# A minibinder at the loops and edge strand of a metallophosphoesterase

A phenylalanine sits in a loop of this Rhodobacterales metallophosphoesterase, flanked by an aspartate on one side and a methionine and proline on the other. The site also takes in the target's N-terminal strand and a helical region bearing both charged and nonpolar side chains. A script made changes to a 79-residue minibinder against this surface, and each variant was compared with the running best. All structures and binding effects here were predicted rather than measured, and may be mistaken.

Target sequence: MLKNLADRVGSDDDLWIIGDFAFGRKAKDVPFLTEVFNRLPGARKHLITGNHDFQPTLGLGWDTVSPFIELRDGPQNQLNTLCHYPMITWNHARRGALQFFGHVHDNWKGSSNSVNVGVDVWDFMPVRYDDIATRAASLPMNAHWNDVEPT

Starting binder: DDDDDVDRNISLELKDGIMTLTIRGRVYTVRIPDNYVAKLEKIFSDDEDNEDVYMLTIYEQDDNGKLRLVFVLLIYVIN

Folding the sequences together gives this model.
């Protein structure tokens, strides 16, 4: 079983984990959660909460716990949005900012500016911003984009 | 003993911009930038549950040799 703890565009050794951190029995196993958490690299550890992140996971020593965050990445230093869920619109969406999400596994690869970063759609291998942007360019715009971000 | 079994159950190779991860005979390959550095380590072992947990860590190395964390993957191997 492969589980993605994807690092997102961070700087200075920050580790951003798009939940779910653990599943099933492991999600309630405090010794296991603590051991894994302490082994994670990065000077600061941040959780973007998913629907399987229960109290034992939330209670680990995260530097931040948040439903979503905005991070700078890309060649124009865009302010992109990371969330466990796909979003219809987000801050700076009309300014070229991308939205990165998980949750939906391999059911949807995303759109031209909101991209699934889960291992299920990347053959269980890591991806960079450039890889994500390249795939986004090949994907259609969200059918509701003109409704939520009118010109 | 156990190390030999673990090595045969999971391995990581980085060659010519291709990262190859082999898990119990399944092979996963992806092209990665030449300046990426990858490592694989076992971080948890539960003999009673027959489950091992590995961590794949990938760094980007800049022109000055400084490493920046790019990706972390937890791999659960049920034996």
């Amino acid at each position: 079983m492969l589980k993605n703890l994807a690092d997102r565009v961070g700087s200075d050794d920050d580790l951003w984990i798009i939940g779910d951190f653990a599943f099933g029995r492991k999600a309630k196993d405090v010794p296991f959660l603590t051991e894994v958490f302490n082994r994670l690299p990065g000077a600061r550890k941040h959780l973007i909460t998913g629907n399987h992140d229960f109290q034992p996971t939330l209670g680990l020593g995260w530097d931040t716990v948040s439903p979503f965050i905005e991070l700078r990445d890309g060649p124009q230093n865009q302010l992109n949005t990371l969330c466990h869920y796909p979003m219809i619109t987000w801050n700076h969406a009309r300014r070229g900012a991308l939205q990165f999400f998980g949750h939906v596994h391999d059911n949807w690869k995303g759109s031209s500016n909101s991209v699934n970063v889960g291992v299920d759609v990347w053959d269980f291998m890591p991806v960079r911003y450039d890889d994500i942007a390249t795939r986004a360019a090949s994907l259609p715009m969200n059918a509701h984009w003109n409704d939520v971000e009118p010109t | 003993d156990d190390d030999d079994d673990v090595d045969r159950n999971i391995s990581l190779e980085l060659k010519d911009g291709i990262m190859t991860l082999t898990i119990r005979g399944r092979v996963y390959t992806v092209r990665i930038p030449d300046n990426y550095v990858a490592k694989l380590e076992k971080i948890f072992s539960d003999d009673e549950d027959n489950e091992d947990v590995y961590m794949l860590t990938i760094y980007e190395q800049d022109d000055n040799g400084k490493l920046r964390l790019v990706f972390v993957l937890l791999i659960y191997v049920i034996n």

## The proline contact and the binder's sixth strand

Predicted affinity rose with I58V, in the binder's fifth strand, and this variant became the running best. The isoleucine had rested against target P126, whereas the shorter valine made no lasting contact. Elsewhere, binder E60 formed a salt bridge with target R8, binder V72 reached target L5, and binder M55 shifted from target L40 and P41 to V36. Removing a methyl group may have let the sheet settle differently.

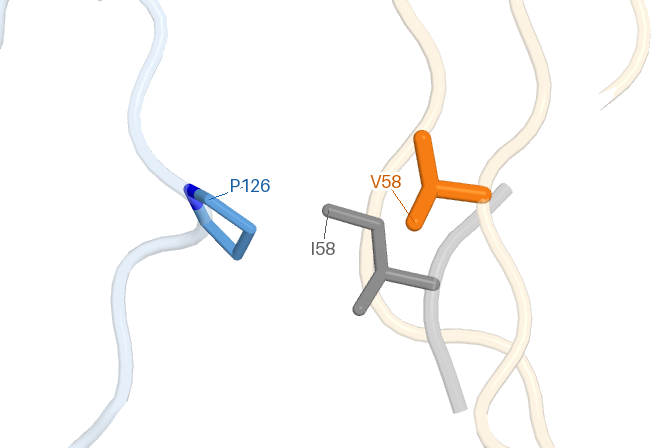
I58V beside target P126, with the old side chain gray, the new one orange and target residues blue. In every panel, a dashed line is a polar contact in that particular model; a bond that most other predictions lack is treated as absent in the text.

D49Q+L73E left predicted binding unchanged and was not kept. In a binder loop, glutamine stayed against target R25 but lacked the aspartate's salt bridges to R25 and K26. In the sixth strand, glutamate gave up the leucine's contacts with target L2, K3 and N4, kept V119 and added F124. New nonpolar contacts elsewhere may have offset the losses.

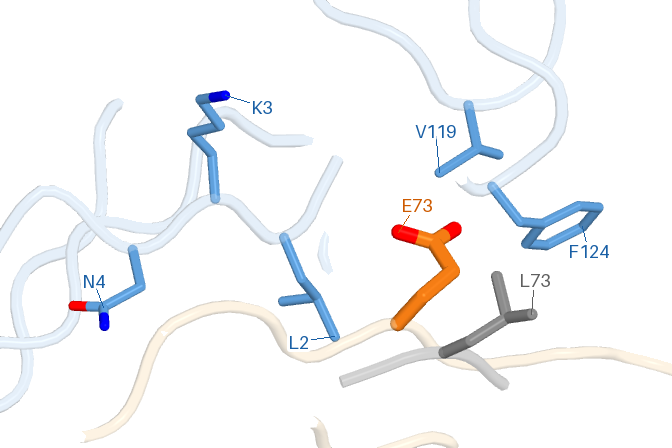
L73E with target L2, K3, N4, V119 and F124.

## The helical face and the middle of the sheet

The modelled interaction got stronger with F44W, in the fourth strand, and the change was carried forward. Phenylalanine had touched only target F32 in the running best, while tryptophan spanned P31, F32 and E35. The larger indole ring probably covered more of this helical surface.

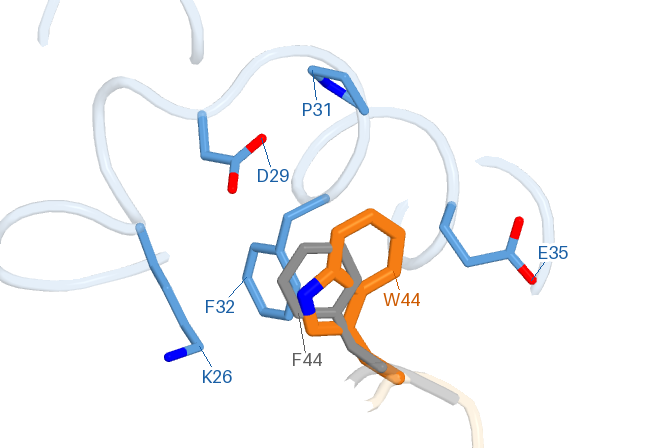
F44W with target K26, D29, P31, F32 and E35.

T57V+F71S, in the fifth and sixth strands, was superior by the score and became the running best. Threonine had only grazed target P41, but valine, with a methyl in place of the hydroxyl, sat against it. Serine retained the phenylalanine's contact with target P126, which binder I32 and V58 now also reached, and binder E60 paired with target R128. Both a better nonpolar match and relief of crowding were plausible, and neither change was tested alone.

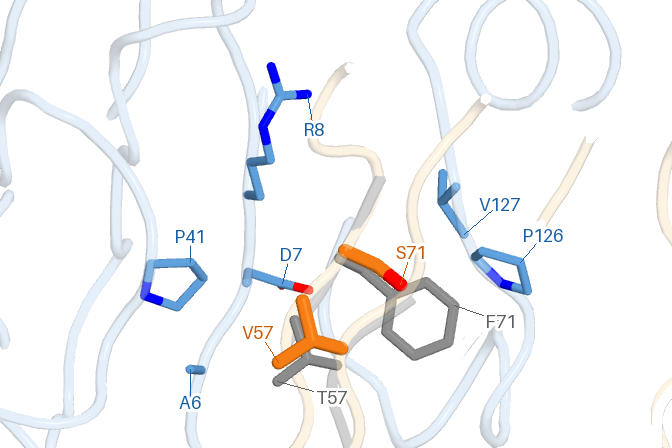
T57V+F71S with target A6, D7, R8, P41, P126 and V127.

With Y28F+L74Q, predicted affinity fell sharply, and the variant was discarded. Position 28, in the third strand, kept its contact with target F124. In the sixth strand, leucine had lain against target L5 and V36; glutamine kept L5 and showed a backbone hydrogen bond to K3, but lost V36. A polar amide in this greasy spot was the likelier cause, although the pairing prevented a firm assignment.

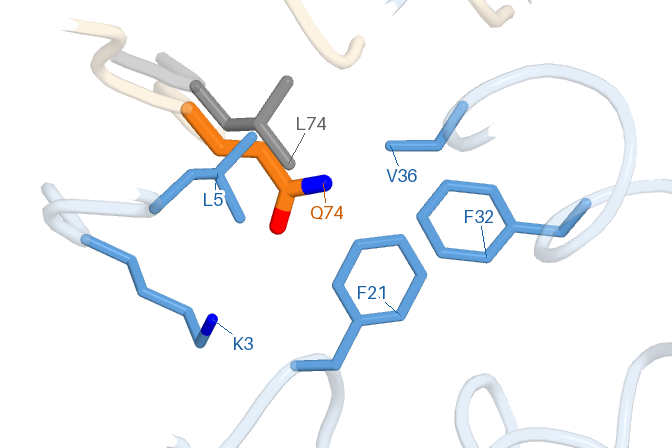
L74Q with target K3, L5, F21, F32 and V36.

M55E+L56M, at adjacent fifth-strand positions, greatly reduced predicted binding and was dropped. The methionine at 55 had lain along target R39 and L40, whereas glutamate merely brushed them and P41, forming no salt bridge with the arginine. Position 56 went from no regular contact to a faint one with target F124. Exchanging a flexible nonpolar chain for a carboxylate may have been costly, though position 56 could also have contributed.

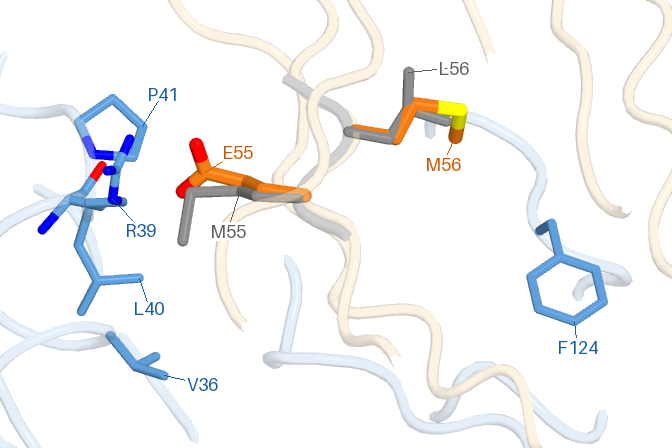
M55E+L56M with target V36, R39, L40, P41 and F124.

## Around the phenylalanine loop

Predicted binding improved with Y28R+S45T, which became the running best. Arginine preserved the tyrosine's contact with target F124, reached L2 and formed a salt bridge with D123. Neither serine nor threonine at 45, in the fourth strand, engaged the target. The contacts pointed to the arginine, whose long stem can lie against nonpolar groups while its tip meets an acid.

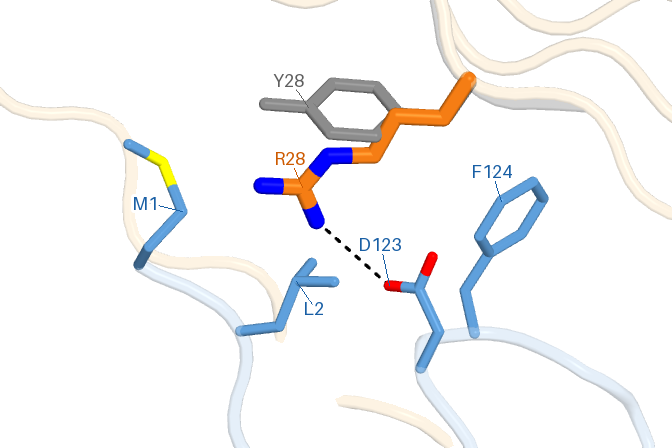
Y28R with target M1, L2, D123 and F124.

D7G+V30A made no appreciable difference to predicted affinity and was set aside. Binder position 7, in a loop, had no persistent target contact in either form. In the third strand, alanine touched target F124 and M125 just as valine had.

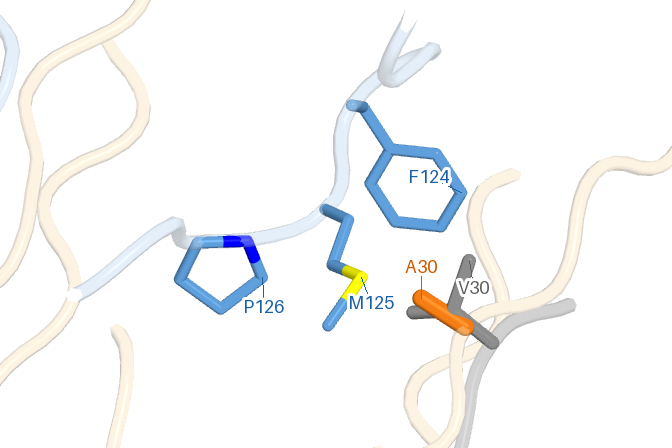
V30A with target F124, M125 and P126.

V30A+R31K likewise left predicted binding unchanged, so the running best stood. Alanine again met target F124 and M125. Its neighbor in the strand, binder position 31, kept a positive charge and stayed out of the interface.

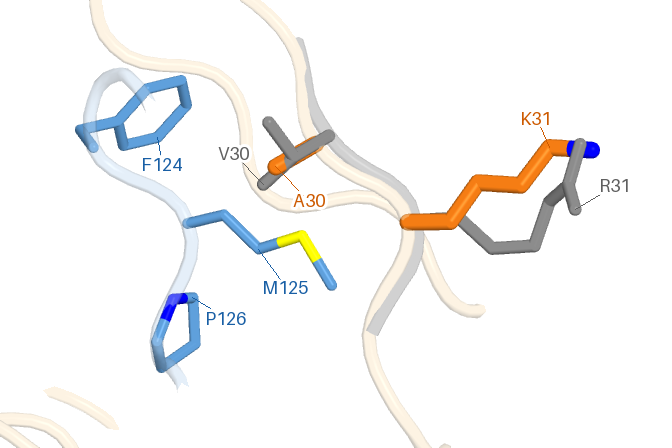
V30A+R31K with target F124, M125 and P126.

The modelled interaction got weaker with R28E, which was rejected. Glutamate still touched target F124, but it lost L2 and replaced the salt bridge to D123 with two negative charges close together. This single change supported the inference that the target's aspartate favored a positive partner here.

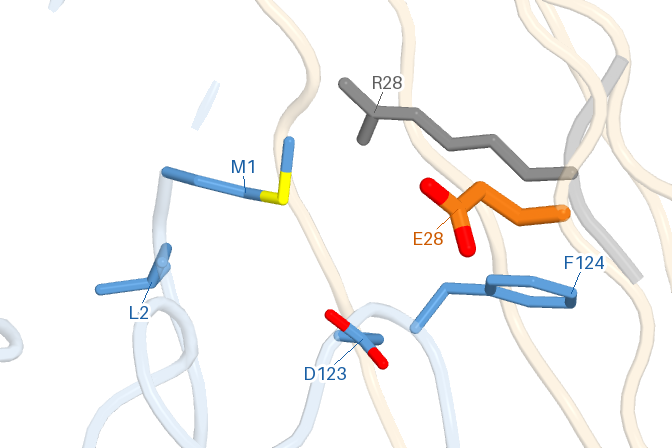
R28E with target M1, L2, D123 and F124.

## The target's basic residues and their surroundings

M55I+E60L, both in the fifth strand, was far inferior by the score and was not retained. Isoleucine kept the methionine's contact with target R39, but leucine at 60 could not reproduce the salt bridge to target R128 and hardly reached it. Binder M19 and L21 also lost target F124, and binder L69 lost its backbone hydrogen bond to target R8. The missing ion pair, the branched side chain at 55, or both may have displaced the sheet.

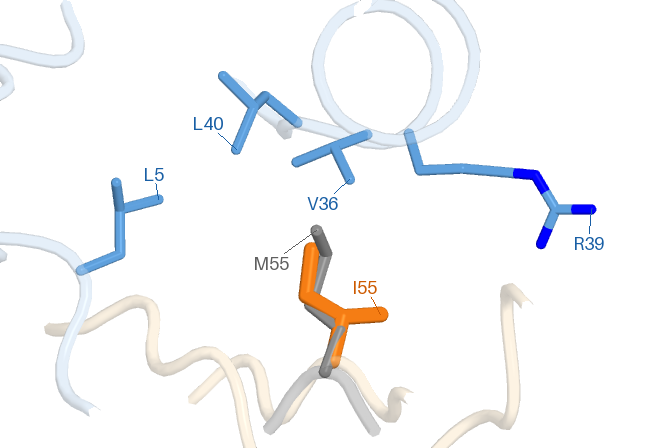
M55I with target L5, V36, R39 and L40.

V30A on its own left predicted affinity where it was and was not adopted. Alanine held on to target F124 but lost M125, suggesting that the valine's extra reach mattered little.

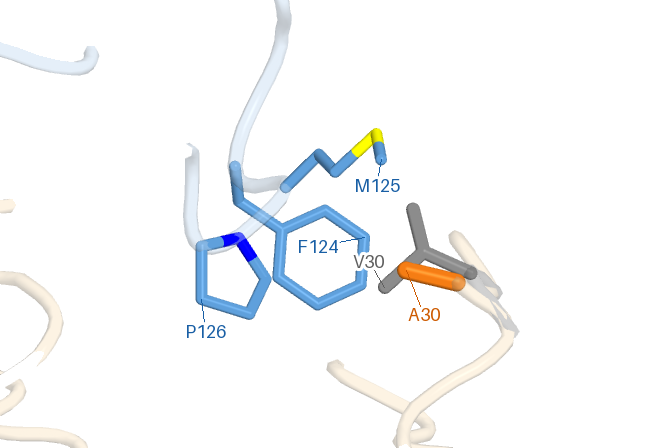
V30A with target F124, M125 and P126.

Predicted binding was reduced by I32M+D49A, two loop changes that went no further. Methionine only skimmed target P126, against which isoleucine had fitted. Alanine lost the aspartate's salt bridges to target R25 and K26, and binder E48 lost its close fit against R25. Since the earlier D49Q variant had shed those bridges without a net penalty, the poorer fit at the proline may have mattered more.

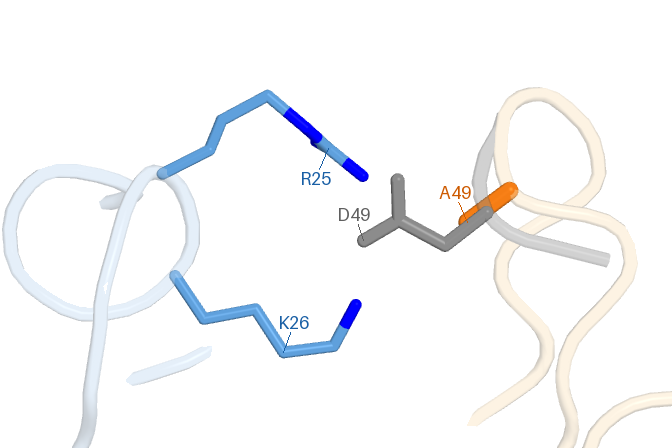
D49A with target R25 and K26.

E48F+L73V was level with the running best by the score and did not replace it. In the binder loop, phenylalanine lay against target R25 without the glutamate's salt bridge. Valine at 73 traded target N4 for V119 and kept F124, while several other binder contacts around F124 were rearranged to no net effect.

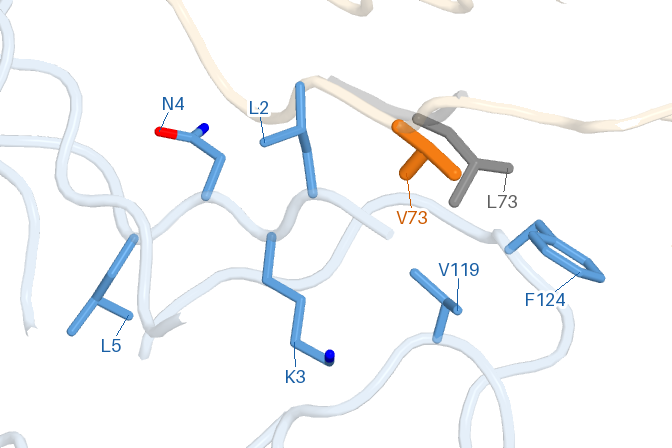
L73V with target L2, K3, N4, L5, V119 and F124.

## The rim of the interface

Predicted affinity held steady with V30A+N64K, and neither change was kept. Alanine again retained target F124 without M125, and binder V57 slipped off target P41. Loop position 64 made no sustained target contact as asparagine or lysine.

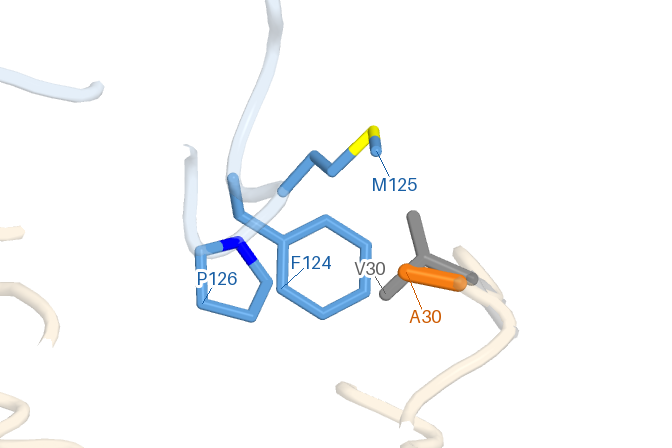
V30A with target F124, M125 and P126.

E13R, in the binder's first strand, left the modelled interaction no stronger or weaker and was passed over. Neither side chain engaged the target, which probably explained why reversing the charge did so little.

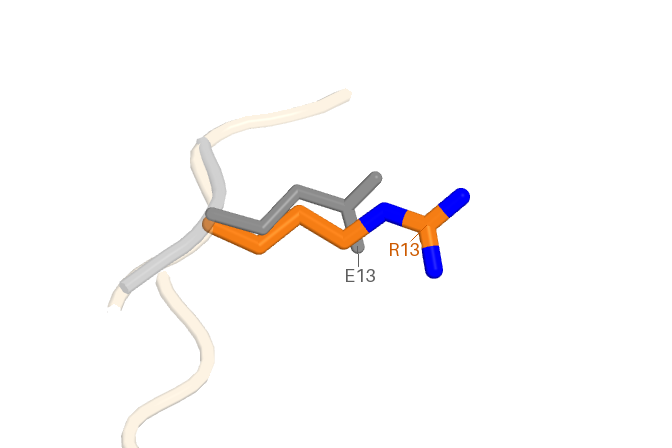
E13R, with no target residue near enough to be drawn.

With I32V, predicted binding was unchanged and the running best stayed in place. Valine met target P126 as isoleucine had, so a smaller branched side chain appeared sufficient in this loop.

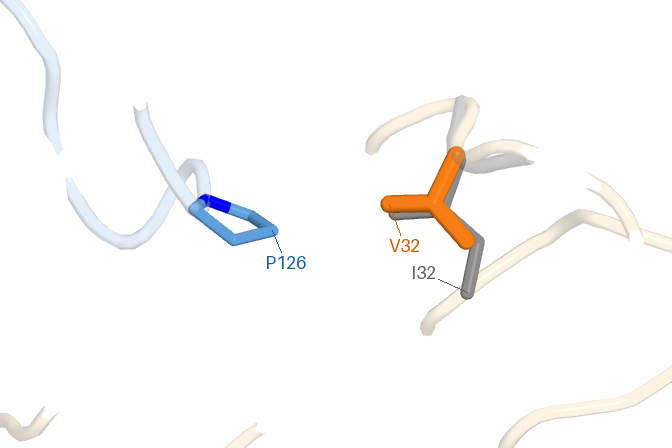
I32V with target P126.

## The acidic loop and the aromatic contacts

D49G+L73F neither raised nor lowered predicted affinity and was left behind. Glycine abandoned target R25 and K26, and binder D46 lost its salt bridges to both. Phenylalanine at 73 added target L2 and V119 to the leucine's N4 and F124. The wider contact may have balanced the lost ion pairs, or neither may have counted for much.

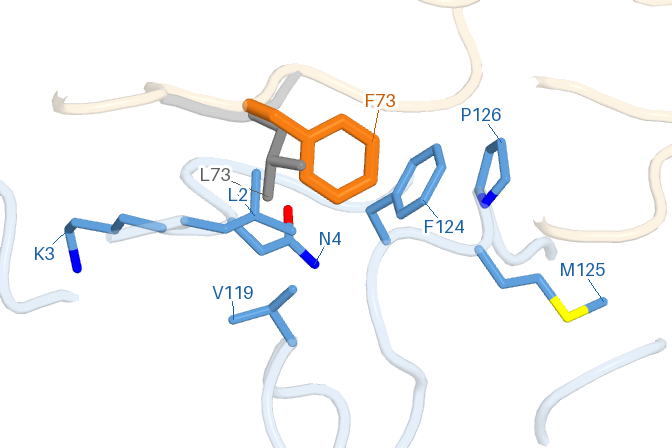
L73F with target L2, K3, N4, V119, F124, M125 and P126.

Predicted affinity fell with W44H+E48D, and the variant was discarded. Histidine kept target F32 and hydrogen-bonded to E35, but covered less of the helix than tryptophan and lost P31. The shorter aspartate at 48 lost the salt bridge to target R25, while binder D46 lost its own and came close to the like-charged target D29. The smaller ring was a reasonable suspect, given the earlier gain from F44W, but the disturbed charges could have contributed.

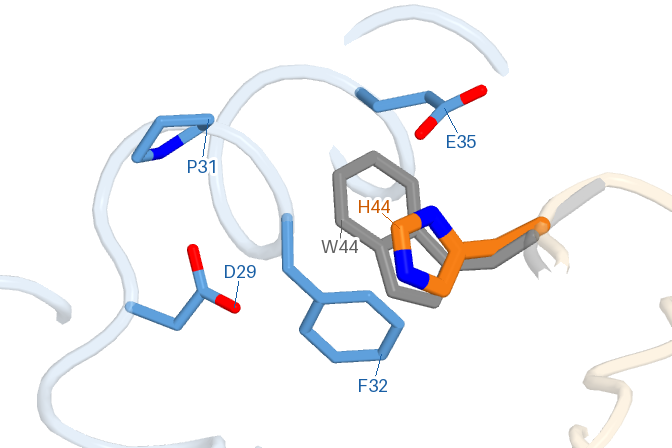
W44H with target D29, P31, F32 and E35.

## The assembled interface

The best design overall carried Y28R+F44W+S45T+T57V+I58V+F71S. It was far superior to the starting binder by the score, and its interface was predicted with confidence.

Final binder: DDDDDVDRNISLELKDGIMTLTIRGRVRTVRIPDNYVAKLEKIWTDDEDNEDVYMLVVYEQDDNGKLRLVSVLLIYVIN

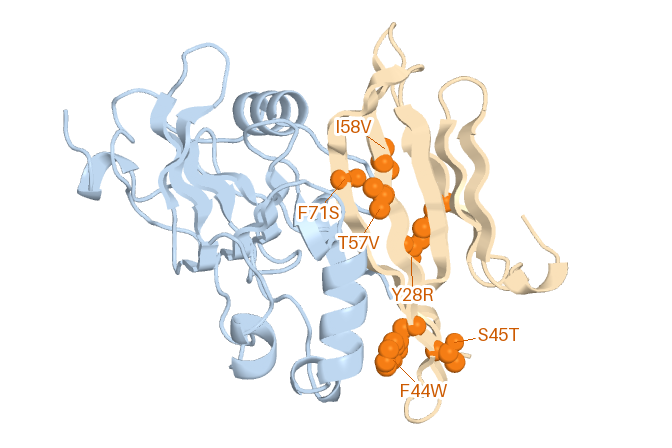
The final complex, with the target pale blue, the binder pale orange and side chains that differ from the start as orange spheres.

The predictions favored a binder whose sixth strand paired with the target's N-terminal strand, through backbone hydrogen bonds from binder V72, L74 and Y76. Around that anchor, they favored tryptophan at binder position 44 over target P31, F32 and E35, and arginine at 28 against target D123 and F124. Near target P126, the preferred side chains were compact: valine at 58, serine at 71, and isoleucine or valine at 32.

On evidence from paired changes, the models also favored leucine at binder position 74 against target L5 and V36, methionine at 55 along target R39, valine at 57 on target P41, and glutamate at 60 opposite target R128. Binder positions 13, 30 and 73 tolerated the substitutions tried, and individual salt bridges to target R25 and K26 appeared negotiable. The predictions argued most directly against an acid facing target D123, and more tentatively against polar groups at binder positions 55 and 74, a smaller ring at 44, methionine at 32, or loss of the charge at 60.